Client: The target is a GLPGLI family protein from Sphingobacterium: MERIFSLVLLFLFSLPSFSQNPTFKIDYKYLVDEAILQQNNKQVDESQLSFITAIIQSLAFQEEGKPILQVWVNKHFVRAETSLFSNPYELNNKIDQLTFIVYPETKEYYKTDGLNDKLLDLGDSIKLASELPIKFVDGQEKKIAGYTCKLAKIIVNEDHTATIYIWYTEDLPQVYWGEYAYLKNIPGAALEISTSGIGIQAYQIKPDGDVNLFKLPSDFSEIKALN

The starting minibinder is: MTLEELQQNVLDALDAVFDEYSGDPEASETLKRLYREAVEEMEDIDEKADENGIELTPEGFQGEMHNFAARLLLKVPAQ

A model of the two together, with the target as the first chain:
């Protein structure tokens, strides 16, 4: 009795530190909600919406079990790549606010100032999505990939017909990459981002503890940005 | 599906939209501009792959064109 109890107690104290900076892998799929698309067809220029819908429907081939985007994240870093287009990949150091575009096949990389943020054409001006106010919506919850998410919105135009909907969880570290640099303003991991029923949604989230994914390889050379 | 088949599916779908609106001069002018933007995007995707020395896959092309469509949805004017 005493020896078994002592071993269990020692085992509990010898467990790995829970203060580790765990890394999560988030797999995203395309989100297409045709009911919402049909609703918007009644509210916006029908010819333009028909054009956009034709692109989306002609691309409605998603190989099952393959993510269109994979993101690795912990408290300090984000790595983003398509699983099918993994050269280049983007590496974000959240602490130092540094972004790298990394080319594994040529062993090259460059540093960027984040100009890949989503550009919004407002007719008489072009703005970065990260410059627009975020509205956090109380009382809205949605479960995505096993996480309870809250709602945020970026309202692009005055009549609110162009709105980015962001479902996020504070239970995961903040993610941002590429055209989603505006997610720097979201407190946690965005698991669904959409406009008019079109976007991306996380479908699988699991621990993936290889922190070397966030390091620039020592044999890579810095280059100037390609045009 | 091959990359070429997927690219042709996109072009065929856009041609069908042009045919649908061929009797509407205002819509036709707007669709002509959007068609140019779509063709330019498809060319930019190919060019990016070539510049990086990588093979563009059907799924990579699909992802880039989905992103393009999402960008266009944010520009569609309110009615």
């Amino acid at each position: 009795m005493e020896r078994i109890f002592s071993l269990v107690l020692l085992f509990l104290f010898s467990l790995p530190s829970f203060s580790q900076n765990p890394t999560f892998k988030i797999d995203y799929k395309y989100l297409v909600d045709e009911a919402i698309l049909q609703q918007n067809n009644k509210q916006v220029d029908e010819s333009q919406l028909s054009f956009i819908t034709a692109i989306i429907q002609s691309l409605a081939f998603q190989e099952e079990g393959k993510p269109i985007l994979q993101v690795w994240v912990n408290k300090h870093f984000v790595r983003a790549e398509t699983s099918l287009f993994s050269n280049p990949y983007e590496l974000n150091n959240k602490i130092d606010q540094l972004t790298f575009i990394v080319y594994p096949e040529t062993k090259e990389y460059y540093k960027t100032d984040g100009l890949n943020d989503k550009l919004l054409d407002l007719g008489d001006s072009i703005k970065l999505a990260s410059e627009l106010p975020i509205k956090f919506v109380d009382g809205q919850e949605k479960k995505i990939a096993g996480y309870t998410c809250k709602l945020a919105k970026i309202i692009v135009n005055e009549d609110h017909t162009a709105t980015i909907y962001i479902w996020y969880t504070e239970d995961l570290p903040q993610v941002y990459w590429g055209e989603y640099a505006y997610l720097k303003n979201i407190p946690g991991a965005a698991l669904e981002i959409s406009t008019s029923g079109i976007g991306i949604q996380a479908y699988q989230i699991k621990p993936d503890g290889d922190v070397n994914l966030f390091k620039l390889p020592s044999d890579f050379s810095e280059i100037k940005a390609l045009n | 599906m091959t990359l070429e088949e997927l690219q042709q599916n996109v072009l065929d779908a856009l041609d069908a939209v042009f045919d649908e609106y061929s009797g509407d001069p205002e819509a036709s002018e707007t669709l002509k501009r959007l068609y140019r933007e779509a063709v330019e995007e498809m060319e930019d995707i190919d060019e990016k792959a070539d510049e990086n020395g990588i093979e563009l896959t059907p799924e990579g092309f699909q992802g880039e064109m989905h992103n393009f469509a999402a960008r266009l949805l944010l520009k569609v004017p309110a009615q």

Consultant: All structures and binding outcomes here are predictions, with no measurements behind them.

Client: Does A38Q reduce the binder's affinity for the target?

Consultant: Yes, it is predicted to. A38, in the binder's second helix, rests against target F51, and glutamine leaves no reliable pose. A longer, polar side chain probably fits poorly beside that ring.

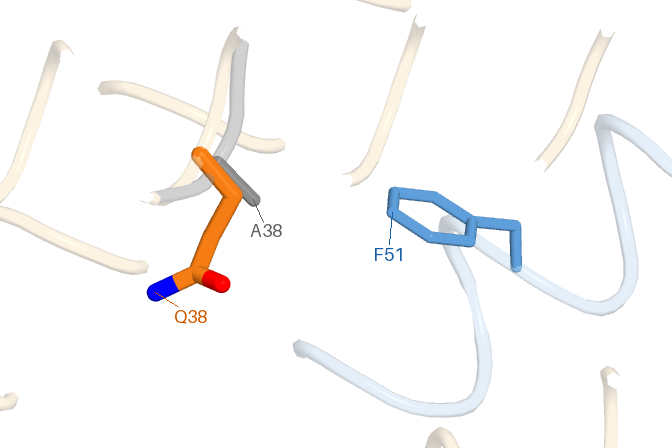
A38Q overlaid on the earlier pose near target F51, with the old side chain gray, the new one orange and target residues blue. Dashes in these pictures mark polar contacts in a single prediction; the text counts only contacts that most of the models share.

Client: Would I54L strengthen the binder's grip?

Consultant: No, predicted binding stays roughly where it was. Leucine keeps this loop's contact with target F85 and adds P88 and Y103, to no evident benefit. I54 stays.

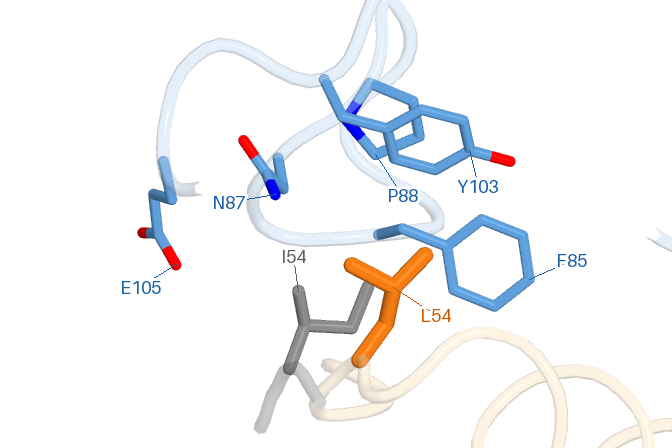
I54L near target F85, P88 and Y103.

Client: With V17K and F61I, is binding tightened or loosened?

Consultant: Greatly loosened in the prediction, with no dependable pose. V17, in the first helix, lies against target S50 and F51, and F61, in the third, against target L59. Burying a charge or losing an aromatic ring could each be costly.

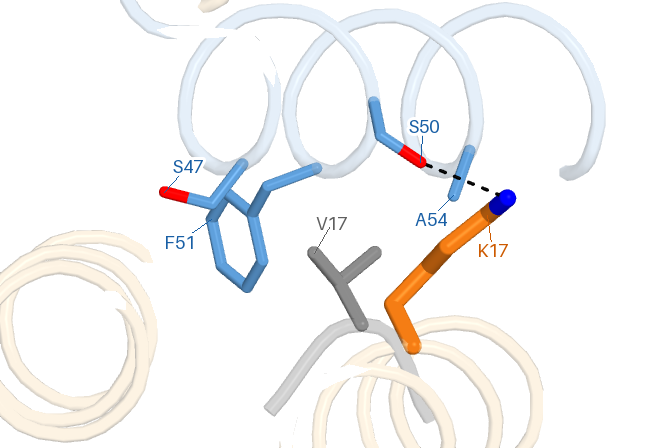
V17K near target S50 and F51.

Client: Is binding worse or better with K48Y?

Consultant: Neither, as modelled. The second-helix lysine only grazes target F85. Tyrosine settles against it, but that apparently adds little, so K48 remains.

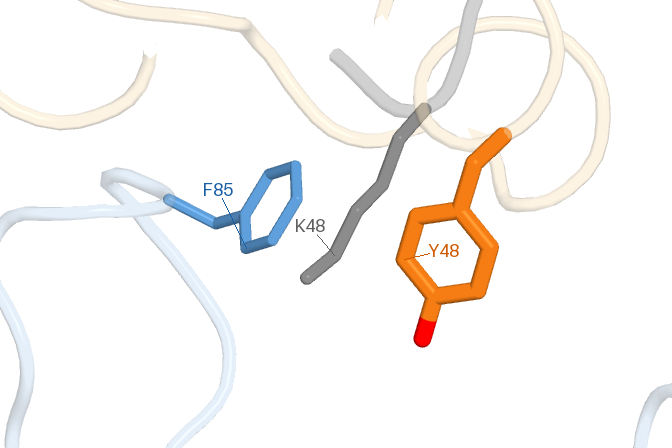
K48Y beside target F85.

Client: Comment on whether R71K with V76I favours or disfavours binding.

Consultant: The pair strongly favours predicted binding and becomes the running best. In the third helix, R71 has no lasting contact, whereas lysine forms a salt bridge with target E179. In the tail, V76 meets only target V44, while the larger isoleucine also reaches D45, Q48, L49 and I52. New hydrogen bonds to the target backbone appear elsewhere too. Charge pairing and fuller packing may both help, but the credit cannot be divided.

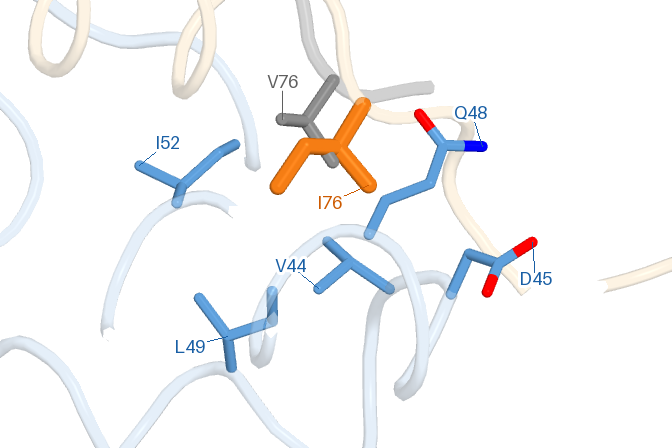
V76I among target V44, D45, Q48, L49 and I52.

Client: Do A49F and E59S reduce affinity?

Consultant: Yes, computed affinity falls sharply. Binder position 49 trades a faint touch on target F85 for contact with L119, while position 59 goes from brushing target Y30 and S83 to meeting F85. The pose shifts, and binder Y35 loses target F51. That rearrangement may outweigh the new contacts.

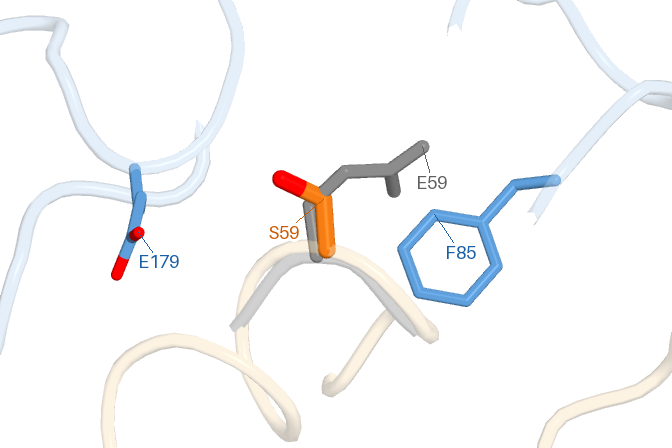
E59S near target F85 and E179, with the old binder overlaid on the new pose.

Client: Would A69W with L73I strengthen the grip?

Consultant: No, the predicted grip is far weaker, and no trustworthy pose emerges. In the third helix, A69 faces target I56, and L73 nestles among target L37, I52 and I198. Tryptophan may crowd this nonpolar surface, or isoleucine's branching may spoil the fit.

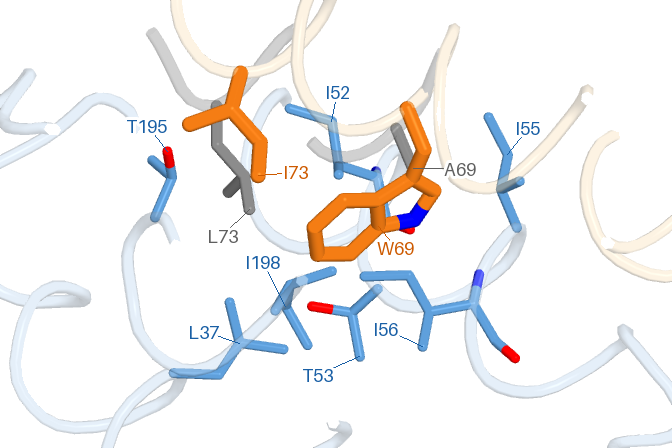
L73I and A69W overlaid on the earlier pose near target L37, I52, I56 and I198.

Client: With L34F, is binding tightened or loosened?

Consultant: Loosened, by the look of the model. Both side chains reach from the second helix to target Q48 and F51, so the ring finds no new partner. Binder L72 gains target F51, but binder K75 loses its hydrogen bond to the target's L122 backbone.

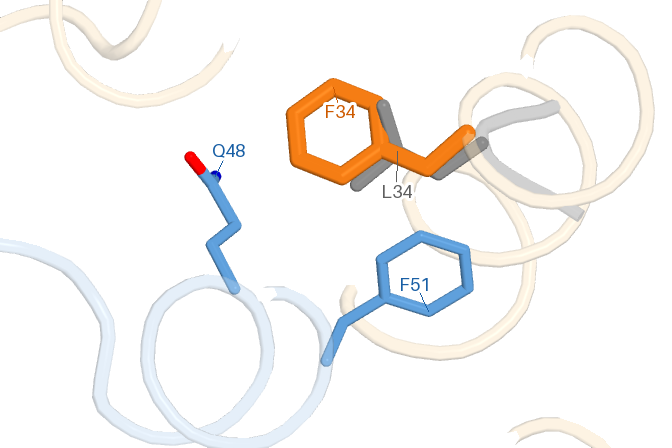
L34F beside target Q48 and F51.

Client: Is binding worse or better with A13Q and E55A?

Consultant: Much worse, the prediction says. First-helix position 13 moves from target A54 to S58. Loop position 55 loses a backbone hydrogen bond to target S86 and merely skims F85. Alanine could make that same bond, so the loop may have moved. Either mutation could be responsible.

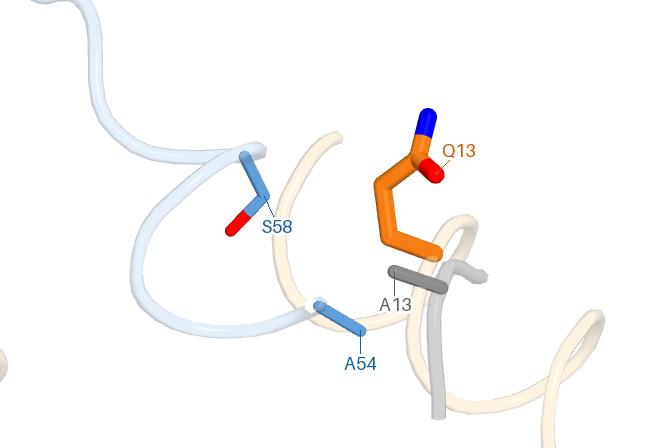
A13Q near target A54 and S58.

Client: Comment on whether Q62F favours or disfavours binding.

Consultant: It strongly disfavours modelled binding. Binder Q62, in the third helix, hydrogen-bonds to the backbone of target A60. Phenylalanine touches target Y30, L59, F61 and Q62 but cannot supply that bond, and binder K75 loses target L122. A polar anchor seems more valuable here than broader packing.

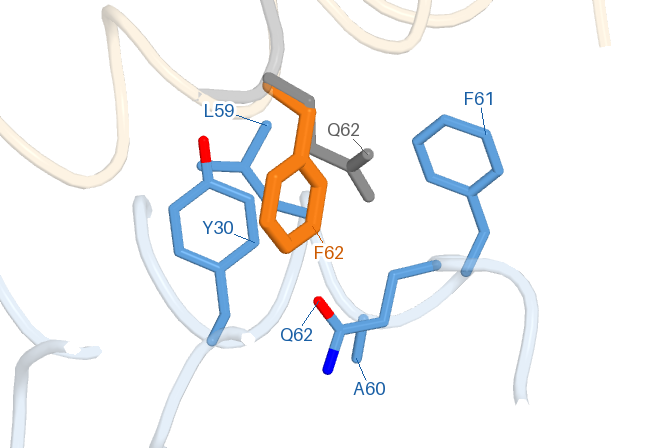
Q62F among target Y30, L59, A60, F61 and Q62.

Client: Does A70I reduce affinity?

Consultant: No, it raises predicted affinity and joins the running best. The third-helix alanine scarcely reaches target T195 and I198. Isoleucine sits against I198, probably filling spare nonpolar space, and binder L72 picks up target F51.

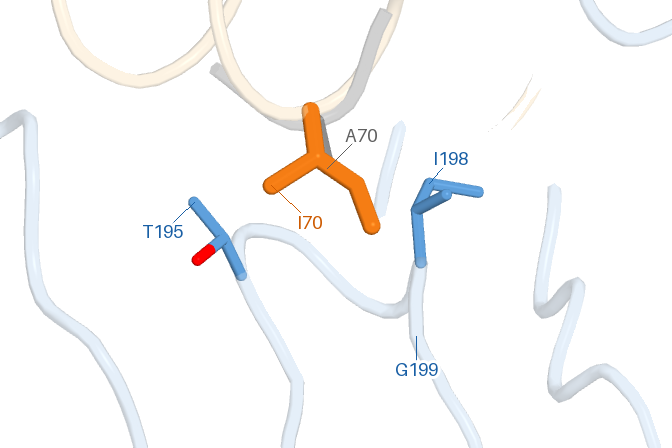
A70I near target T195 and I198.

Client: Would L34F strengthen the grip on this background?

Consultant: No, it again weakens the predicted grip, with the same partners, target Q48 and F51. Binder K75 gains a salt bridge to target D121, but binder A13, Y21 and I76 each lose a contact. The ring's bulk may unsettle nearby packing.

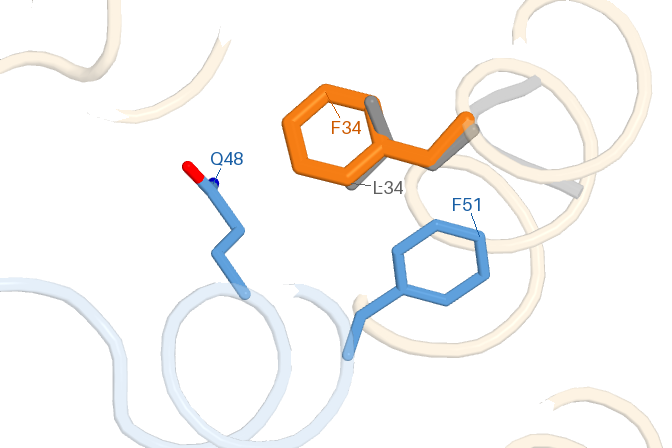
L34F on the updated binder, beside target Q48 and F51.

Client: With L31R, is binding tightened or loosened?

Consultant: Loosened, going by the prediction. Second-helix L31 covers target S47 and F51, which arginine hardly reaches. Binder Y21 and L72 also lose packing in that region, suggesting that a charged side chain suits it poorly.

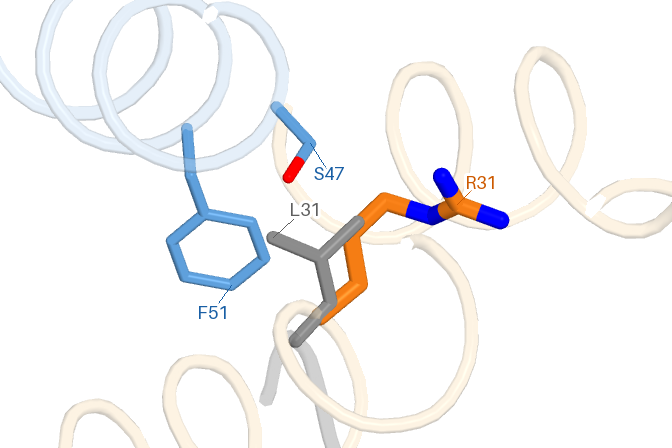
L31R near target S47 and F51.

Client: Is binding worse or better with N52Q and G60K?

Consultant: Worse, as computed. N52, at the end of the second helix, hydrogen-bonds to target Y103, and G60, in the third, grazes target L84. Neither replacement holds a contact, and this step cannot separate their effects.

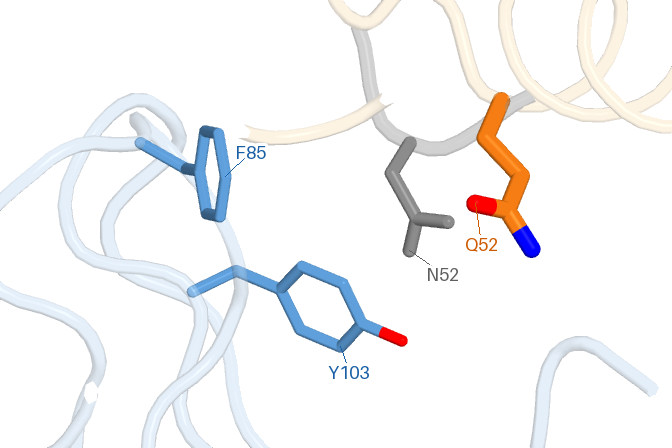
N52Q near target F85 and Y103.

Client: Comment on whether L31I with Q79L favours or disfavours binding.

Consultant: It does neither in the model, so it is not kept. Unlike arginine, I31 preserves the packing on target S47 and F51. At the binder's end, L79 loses target D45 and a hydrogen bond to V44, but retains the backbone pairing with target Q43, which needs no particular side chain.

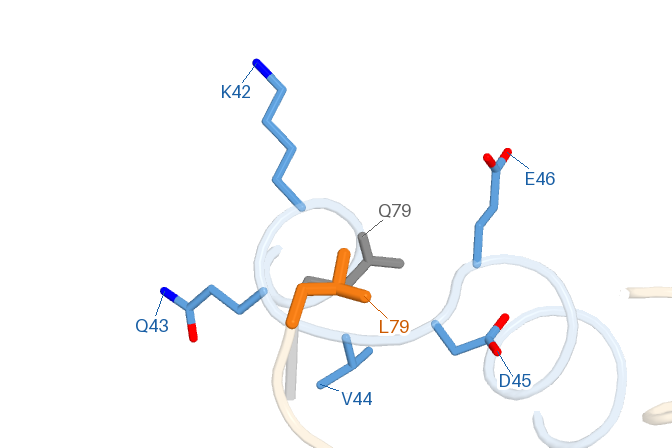
Q79L near target Q43, V44 and D45.

Client: Do F18L and N52Q reduce affinity?

Consultant: No, predicted affinity holds, and neither is carried forward. First-helix position 18 has no stable target contact either way. Q52 exchanges target Y103 for L226, so the Y103 bond looks dispensable. That casts suspicion on G60K in the earlier pair, without proving it.

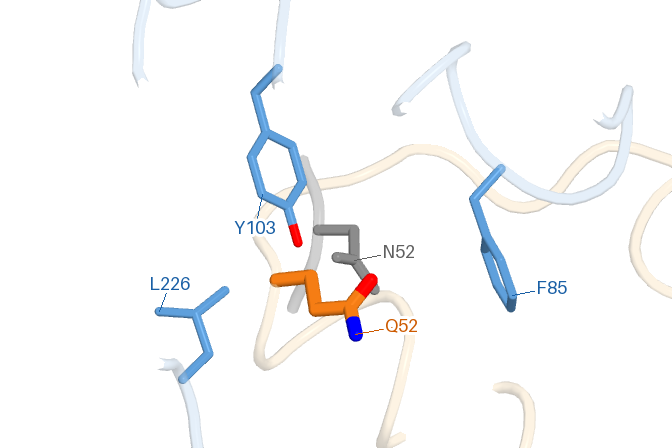
N52Q near target F85, Y103 and L226.

Client: Would A13H strengthen the grip?

Consultant: No, modelled binding is about level, so A13 stays. Histidine keeps target A54 and adds Q57 and S58. There seems to be room here, so size alone is unlikely to explain the result for A13Q with E55A.

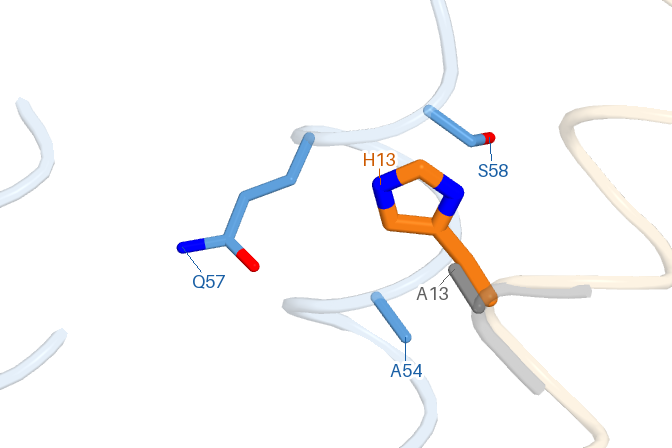
A13H beside target A54, Q57 and S58.

Client: Which design is best overall?

Consultant: The one with A70I, R71K and V76I, predicted to bind far better than the start: MTLEELQQNVLDALDAVFDEYSGDPEASETLKRLYREAVEEMEDIDEKADENGIELTPEGFQGEMHNFAIKLLLKIPAQ

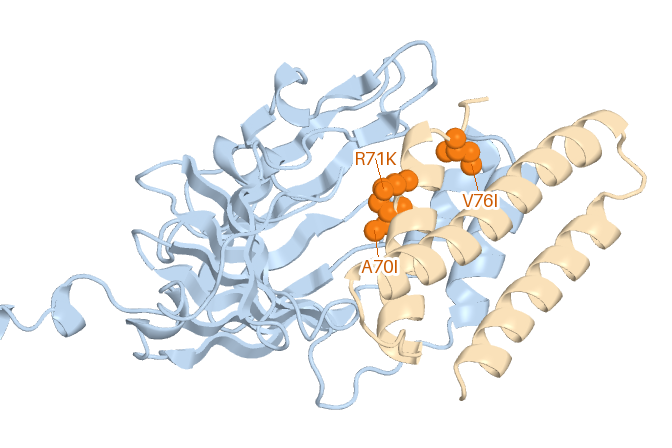
The final complex, with the target pale blue, the binder pale orange and the changed side chains as orange spheres.

Client: What does this target want from a binder?

Consultant: The predictions favour nonpolar cover for the target helix bearing F51, I52, I55, I56 and L59. Binder L14, V17, L31, L34, A38 and L72 surround F51, with leucine or isoleucine at 31, leucine at 34 and a small residue at 38. Binder F61, M65, F68 and A69 cover the rest of that helix, while L73 and L74 reach neighbouring hydrophobic residues.

They also favour isoleucine at binder 70 against target I198 and, as a pair, lysine at 71 by target E179 with isoleucine at 76 by target V44 and L49. Binder 62 appears to need a hydrogen-bonding side chain such as glutamine.

They argue against added charge or bulk around target F51, and against trading that polar anchor for a ring. Extra contacts from binder 13, 48 or 54 bring no predicted gain.